# Editing a nanobody against a mosquito odorant-binding protein

The site on general odorant-binding protein 68-like from Uranotaenia lowii posed a mixed chemical problem. Its helices and loops placed hydrophobic side chains among many charged ones, so a binder had to cover nonpolar surface without stranding charges away from water. All structures and outcomes described here were computed, not measured.

Target sequence: MLTNVVLSLLPLVVLANEKECINLRDYVNEDEKCCSMPLGLPEESFGACVKSAEQQVPDKNMDSLLDCAYECYFKGLGIVTGTTVQMDKIKKYMEKLEGNARILNILAWEACDQSKSTLLKAVKWQTHKCNTFPRKMQDCVELVIDRNCPPNHFDDKREICRKLRSGLPPCYATDQNRS

Starting nanobody (VHH) sequence: QVQLVESGGALVQPGGSLRLSCAASGFTDSIIAMRWYRQAPGKEREWVAAIDTFTGTTTYEDSVKGRFTISRDDARNTVYLQMNSLKPEDTAVYYCAAVSLTPGRRTGGGGQRIHWGQGTQVTVSS

Predicted complex (target, then binder):
């Protein structure tokens, strides 16, 4: 029943002011997905972007590494440059997906693009090595997908996965380093 | 071709020590973590130890803390597991794993790709 996919919650950047959030890094050593739906972007260039980012982040900060890697990756795909999101190019990548995966990915990107001004107001970065917006867009898209994942693709047995649907926002990468 | 080759598994007496090695080759992506897992007969594979190759941070499963030490030769993509004060409960096939990043922060459709070795047998018995 593909038409029964329901967008239940969108992450709001305003939620960055809340004290309670979901720390996605608590499970860094456990490799379990919550939603089995594919994300639709080609992955081949990401590894090269990670390698390039390692050279740009001398302080060995993982969040800065991911910022640089995603900036490289999305710029190379032509889908995000600076804060400009190219929805037409994103939709073209999603043509390779079928059914609910295609629908949900497009809706997630559209919702996150529509929320980008709120996301940018909450993200304080003007001194980072690389632009944080591409990684924040990825985080937003993944959260929308997890929160709207069809029941037959969602692992509701794990506490972290149930917490993703609780309405709590994810902790931002810079805020995670303060804990 | 991506390859992970474990070595150093052996039969040892309780209280003994072993050092396992895992050599990674053929990777085109950056490896961001190396991990050890083990699987005892009739049980599920369980995580034992990890090293983040970018930060150098090490983590351990509770039952091995203080007895096992993971380390890495940064230049060669080789990871070691020094196992001290071995117990019969440590008997298992030990697997090396290398983690590369994929897009996304969560597993399954993005985040991490795990590459497995073939395993090396560790037996702790008198």
């Amino acid at each position: 029943m593909l038409t029964n996919v329901v967008l239940s919650l969108l992450p709001l950047v305003v939620l960055a002011n809340e004290k309670e959030c979901i720390n996605l890094r608590d499970y860094v050593n456990e490799d379990e997905k919550c939603c089995s739906m594919p994300l639709g972007l080609p992955e081949e260039s990401f590894g090269a972007c990670v390698k390039s980012a390692e050279q740009q982040v001398p302080d060995k900060n993982m969040d800065s590494l991911l910022d640089c890697a995603y900036e490289c990756y999305f710029k190379g795909l032509g889908i995000v440059t600076g804060t400009t999101v190219q929805m037409d190019k994103i939709k073209k990548y999603m043509e390779k997906l079928e059914g609910n995966a295609r629908i949900l990915n497009i809706l997630a990107w559209e919702a996150c693009d529509q929320s980008k001004s709120t996301l940018l107001k909450a993200v304080k970065w003007q001194t980072h090595k690389c632009n944080t917006f591409p990684r924040k867009m990825q985080d937003c898209v993944e959260l929308v997908i997890d929160r709207n994942c069809p029941p037959n693709h969602f692992d509701d047995k794990r506490e972290i996965c149930r917490k993703l649907r609780s309405g709590l926002p994810p902790c931002y990468a810079t805020d995670q380093n303060r804990s | 071709q991506v390859q992970l080759v474990e070595s150093g598994g052996a039969l040892v007496q309780p209280g003994g020590s072993l050092r396992l090695s895992c050599a990674a080759s053929g990777f085109t992506d950056s490896i961001i973590a190396m991990r050890w897992y083990r699987q005892a007969p009739g049980k599920e594979r369980e995580w034992v130890a990890a090293i983040d190759t970018f930060t150098g941070t090490t983590t351990y499963e509770d039952s091995v803390k203080g007895r096992f030490t993971i380390s890495r030769d940064d230049a060669r993509n080789t990871v070691y597991l020094q196992m001290n004060s071995l117990k019969p409960e440590d008997t298992a096939v030990y697997y090396c794993a290398a983690v590369s990043l994929t897009p996304g922060r969560r597993t399954g459709g993005g985040g991490q790709r795990i590459h497995w070795g073939q395993g090396t047998q560790v037996t702790v018995s008198s």

Residues are numbered sequentially along each chain, not by an antibody scheme. Each variant was made from the parent sequence, the best nanobody up to that point, by editing its binding loops (CDR1, CDR2 and CDR3).

## 1. R35Y

The binder's Arg35, in CDR1, had no stable contact with the target. R35Y amounted to a large loss for predicted binding. The variant could not be placed reliably, and the contacts did not explain the loss.

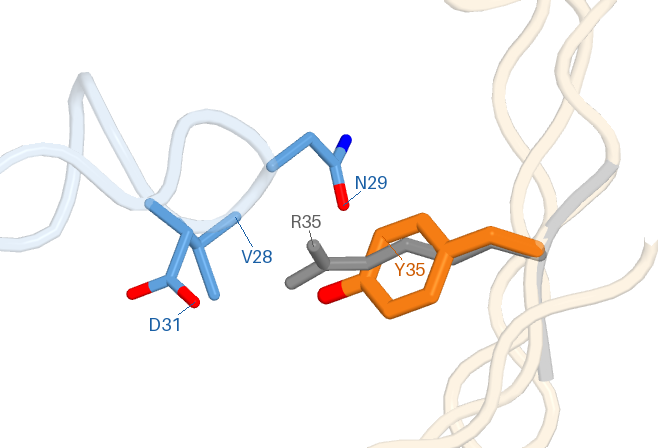
R35Y is overlaid on the parent pose, with the old side chain gray, the new one orange and target Val28, Asn29 and Asp31 blue. These views use one predicted model apiece and draw its polar contacts as dashes; a bond that most other predictions lack is treated as absent in the text.

## 2. P103W

Pro103 in CDR3 rested against target Glu43, Phe46 and Tyr73. Of the parent sequence and the P103W variant, the better predicted binder was the parent. No dependable pose emerged. Proline is compact and restrains the backbone, so tryptophan may have crowded this patch or loosened the loop.

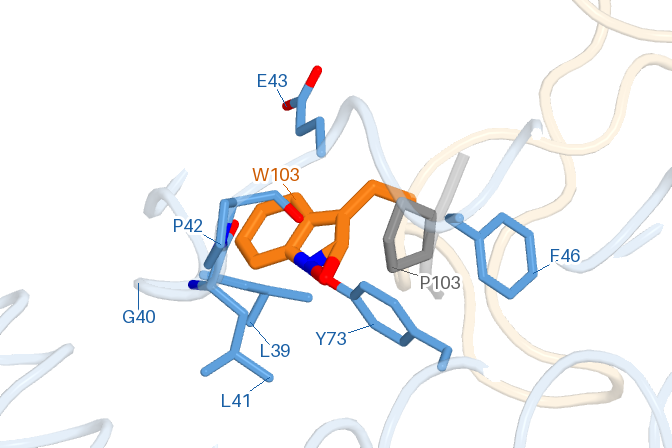
P103W is shown with target Leu39, Glu43, Phe46 and Tyr73.

## 3. T28Y and T102N

Thr28 in CDR1 grazed target Lys51, while Thr102 in CDR3 grazed target Glu43, Phe46 and Tyr70. The computed effect of T28Y with T102N on binding was unfavorable. The new pose was uncertain. Asparagine may have suited the aromatic neighbors less well than threonine, but neither edit was tested alone.

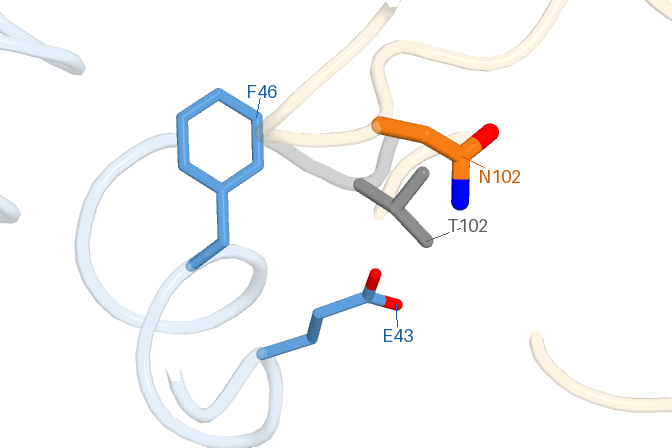
T102N is shown beside target Glu43 and Phe46.

## 4. F54H and T107Q

Phe54 in CDR2 nestled among target Glu54, Val57, Lys60, Asn61, Met62 and Leu65, whereas Thr107 in CDR3 had no regular partner. Together, F54H and T107Q were a loss for predicted binding. No clear pose resulted. The smaller, more polar histidine plausibly fitted that partly hydrophobic patch poorly, though glutamine could also have contributed.

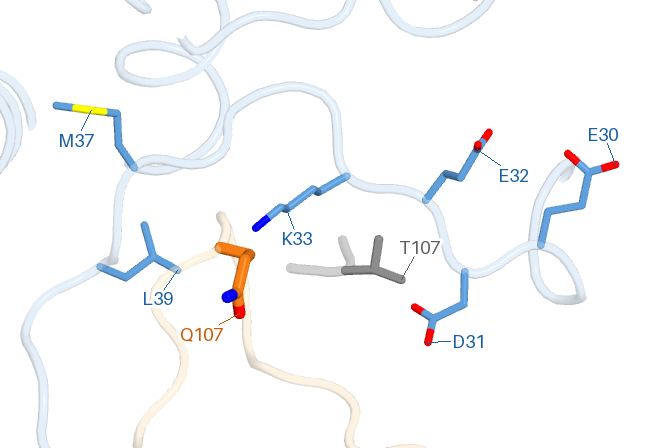
T107Q is overlaid on the parent pose near target Glu30, Asp31, Glu32 and Lys33.

## 5. D29L, A50L and T107W

Asp29 in CDR1 lay against target Gly47, while the binder's Ala50 (CDR2) and Thr107 made no lasting contact. Between the parent sequence and this variant, the prediction favored the parent. Its replacement residues were all more hydrophobic, yet the variant found no reliable pose, suggesting that added nonpolar area was not enough.

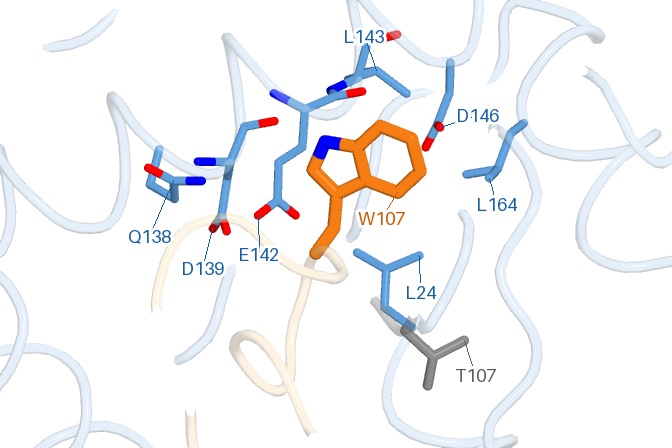
T107W is overlaid on the parent pose near target Glu142, Leu143 and Asp146.

## 6. Q112Y and R113Y

In CDR3, Gln112 brushed target Val28 and Asp31, and Arg113 formed a salt bridge with target Glu43. The modelled effect of the paired tyrosines on binding was strongly unfavorable. The complex was poorly defined. Losing a positive charge while adding bulky rings near acidic residues was a possible cause.

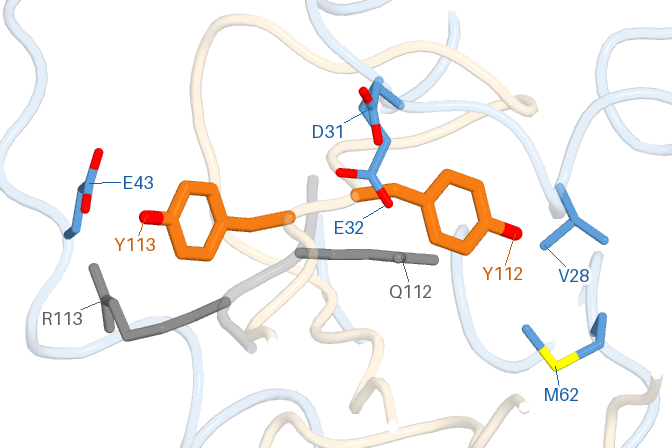
Q112Y and R113Y are shown with target Val28, Asp31 and Glu43.

## 7. T55K, G104Y and R113G

Thr55 in CDR2 lightly touched target Lys60, Gly104 in CDR3 skimmed target Tyr70, Gln138 and Glu142, and the binder's Arg113 paired with target Glu43. Taken together, these edits meant a loss for expected binding. No trustworthy pose remained. Removing one glycine and introducing another may have changed the shapes available to CDR3.

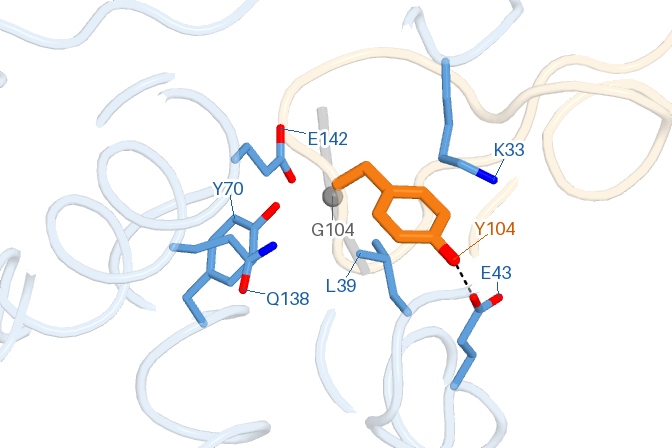
G104Y is shown among target Tyr70, Gln138 and Glu142.

## 8. G110Y

Gly110 in CDR3 had no consistent target partner. Of the parent sequence and the G110Y variant, the better predicted binder was the variant, which became the new parent. Tyr110 also lacked a stable contact, and the salt bridge from binder Arg113 to target Glu43 disappeared. The contacts therefore did not explain the gain, although replacing glycine may have restrained the loop.

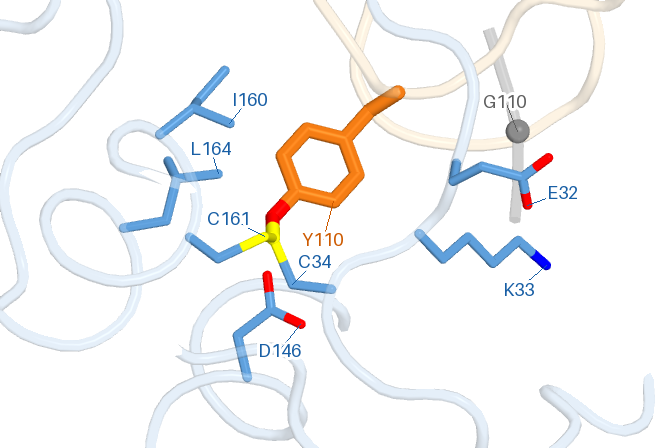
G110Y is shown near target Glu32, Lys33, Cys34 and Ile160, with the old binder overlaid on the new pose.

## 9. T55R, R106S and I114H

The binder's Thr55 grazed target Lys60. In CDR3, Arg106, originally paired with target Asp146, no longer had a regular partner, and Ile114 lay against target Asp31. The computed effect of the three edits on binding was favorable, and all were carried forward.

Arg55 leaned on target Lys60 and Met62, Ser106 brushed target Asp31, Glu32 and Lys33, and His114 stayed against target Asp31. Elsewhere, binder Phe54 gained contact with target Met62, binder Thr107 reached target Ile160, and the salt bridge to target Glu43 returned. A small serine may have let CDR3 settle closer, but no edit was isolated.

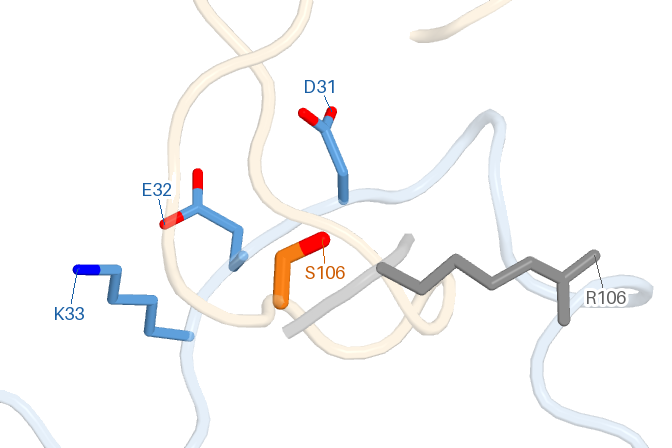
R106S is shown beside target Asp31, Glu32 and Lys33, with the old binder overlaid on the new pose.

## 10. G108I and Y110R

In CDR3, Gly108 skimmed target Leu24, Tyr27 and Val28, and Tyr110 now rested on target Val28 and Leu66. G108I with Y110R represented a loss for predicted binding.

The pose shifted, with Ile108 meeting target Leu164 and Pro170 and Arg110 finding no stable partner. Despite some new packing elsewhere, binder Ser30 lost its hydrogen bond to target Glu54, and binder Arg35 lost those to target Val28 and Asn29. The new contacts apparently did not repay the loss of these bonds and of the tyrosine's packing.

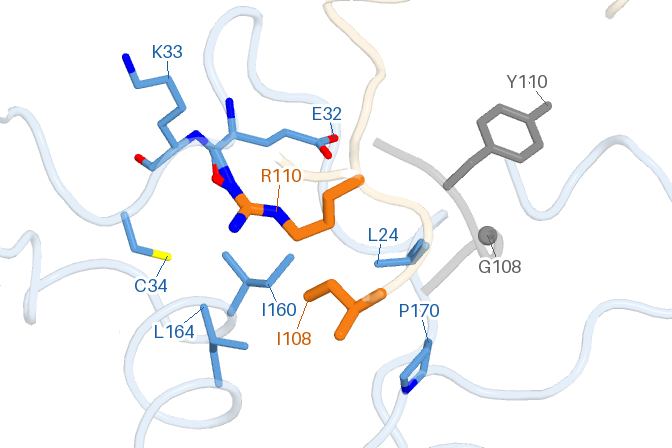
G108I and Y110R are shown near target Leu24, Leu164 and Pro170, with the old binder overlaid on the new pose.

## 11. T107I and H114T

The binder's Thr107 hydrogen-bonded to the target's Glu32 backbone and Arg158 and touched its Ile160, while binder His114 lay against target Asp31. The predicted effect of T107I with H114T on binding was favorable, and both entered the parent sequence.

Ile107 sat among target Tyr27, Glu30, Glu32, Lys33, Cys34, Arg158, Ile160 and Cys161, with a backbone-to-backbone hydrogen bond to Glu32. Thr114 hydrogen-bonded to target Asp31 through both backbone and side chain. CDR1 gained packing but lost some hydrogen bonds. Isoleucine probably filled its niche better, while threonine offered the aspartate a short hydrogen-bond donor. Either or both could have produced the gain.

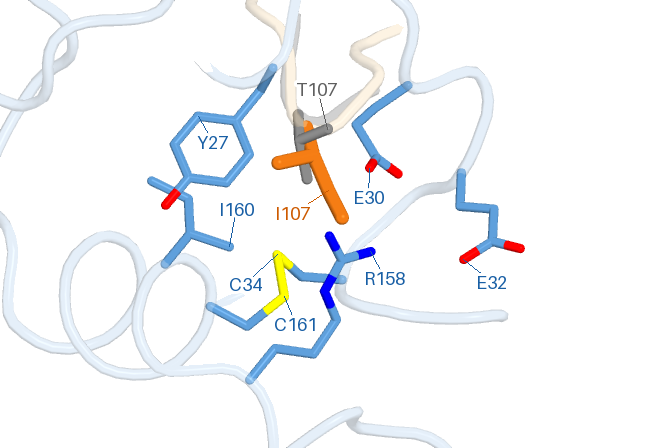
T107I is shown among target Tyr27, Glu32, Cys34, Arg158 and Ile160.

## 12. D29E, L101W and R105W

The binder's Asp29 contacted target Gly47 and Lys51, while in CDR3, Leu101 met target Val50 and Arg105 met target Glu142. Of the two sequences, the parent was by far the better predicted binder. The variant had no well-defined pose. The tryptophans may have been too large for these positions, and one also removed a positive charge beside a target glutamate.

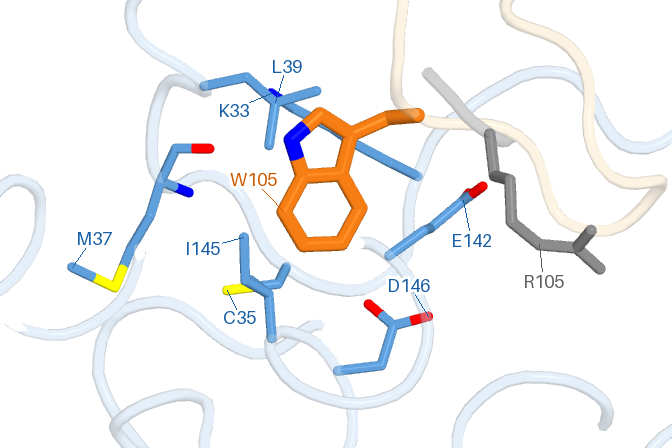
R105W is shown near target Lys33, Leu39, Glu142 and Asp146.

## 13. I107L, Y110D and T114I

In CDR3, Ile107 occupied the niche around target Cys34 and Ile160, Tyr110 touched target Leu66, and Thr114 hydrogen-bonded to target Asp31. These edits added up to a large loss for modelled binding.

In a shifted pose, Leu107 contacted only target Glu30 and Leu164, Asp110 grazed target Pro170 and Tyr172, and Ile114 grazed target Glu30. Binder Gly104 also traded its backbone hydrogen bond to target Tyr70 for one to Glu142. Altered branching, a charge in place of an aromatic ring and a missing hydroxyl could each have contributed.

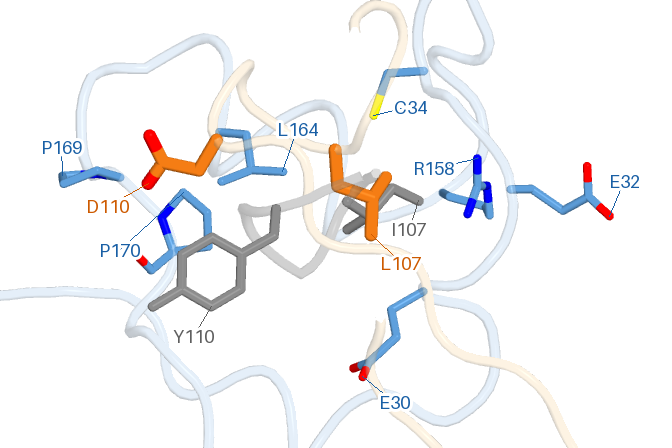
I107L and Y110D are shown with target Glu30, Leu164 and Pro170.

## 14. I31E and R55K

Ile31 in CDR1 brushed target Glu54, and binder Arg55 by now only grazed target Lys60. The computed effect of I31E with R55K on binding was strongly unfavorable. Neither new residue held a contact, binder Phe54 lost target Asn61 and Met62, and binder Arg35 lost its hydrogen bond to target Asn29. Repulsion between the new glutamate and target Glu54 was one possible cause, and a poorer fit of lysine was another.

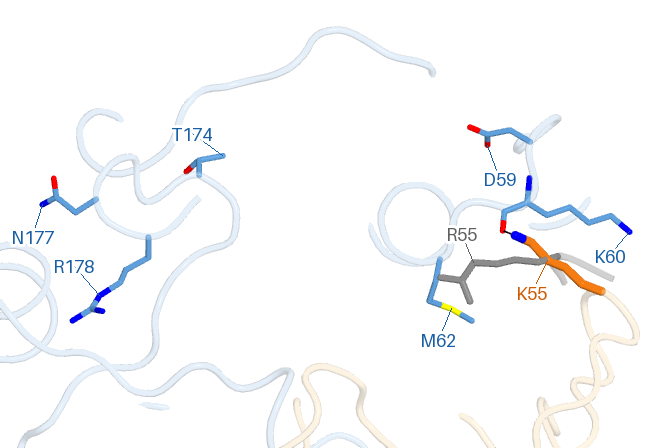
R55K is shown near target Asp59, Lys60 and Met62.

## 15. S30V and A50L

Ser30 in CDR1 rested on target Val50, and binder Ala50 had no stable contact. S30V with A50L came out as a loss for predicted binding. Val30 spread over target Val50, Lys51 and Glu54, but binder Asp29 lost target Gly47 and Lys51, and Leu50 found no partner. Valine may have displaced its neighbor, although an indirect cost from leucine remained possible.

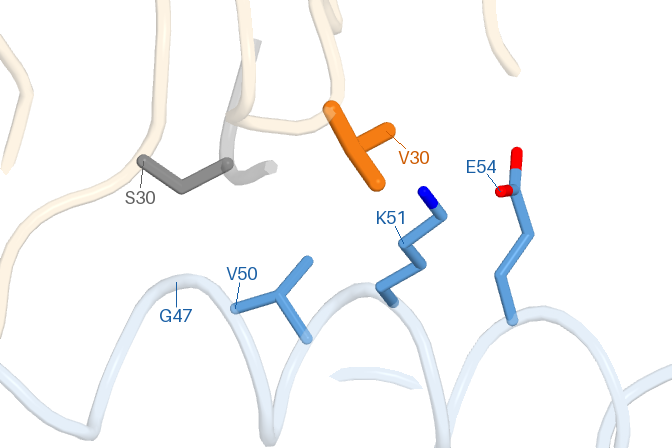
S30V is shown with target Gly47, Val50, Lys51 and Glu54.

## The resulting design and the target's preferences

Variant 11 was the best overall, differing from the start by T55R, R106S, T107I, G110Y and I114T. It was predicted to bind far better than the starting nanobody, with moderate confidence in the modelled interface.

Final sequence: QVQLVESGGALVQPGGSLRLSCAASGFTDSIIAMRWYRQAPGKEREWVAAIDTFRGTTTYEDSVKGRFTISRDDARNTVYLQMNSLKPEDTAVYYCAAVSLTPGRSIGGYGQRTHWGQGTQVTVSS

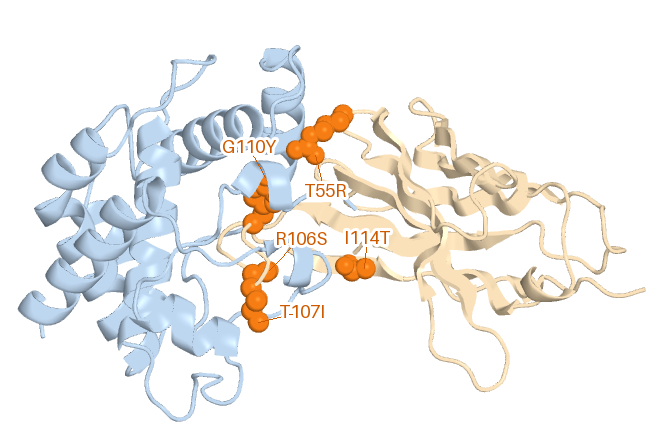
The final complex is shown with the target pale blue, the binder pale orange and the side chains that differ from the start as orange spheres.

The predictions favored nonpolar side chains matched to particular patches: an aromatic Phe54 against target Val57, Met62 and Leu65, an aliphatic Leu101 on target Val50, a compact Pro103 against target Phe46 and Tyr73, a branched Ile107 by target Cys34 and Ile160, and an aromatic Tyr110 at target Leu66. They also favored neutral hydrogen-bond donors (binder Ser106, Gln112 and Thr114) around target Asp31, and arginines at binder positions 35, 55 and 105, near target Asn29, Lys60 and Glu142 respectively.

The predictions disfavored tyrosine at binder position 35 and tryptophan at 103. Less certainly, because those edits came in groups, they disfavored large rings at 101, 104, 105, 112 and 113, histidine at 54, glutamate at 31 and either charge at 110.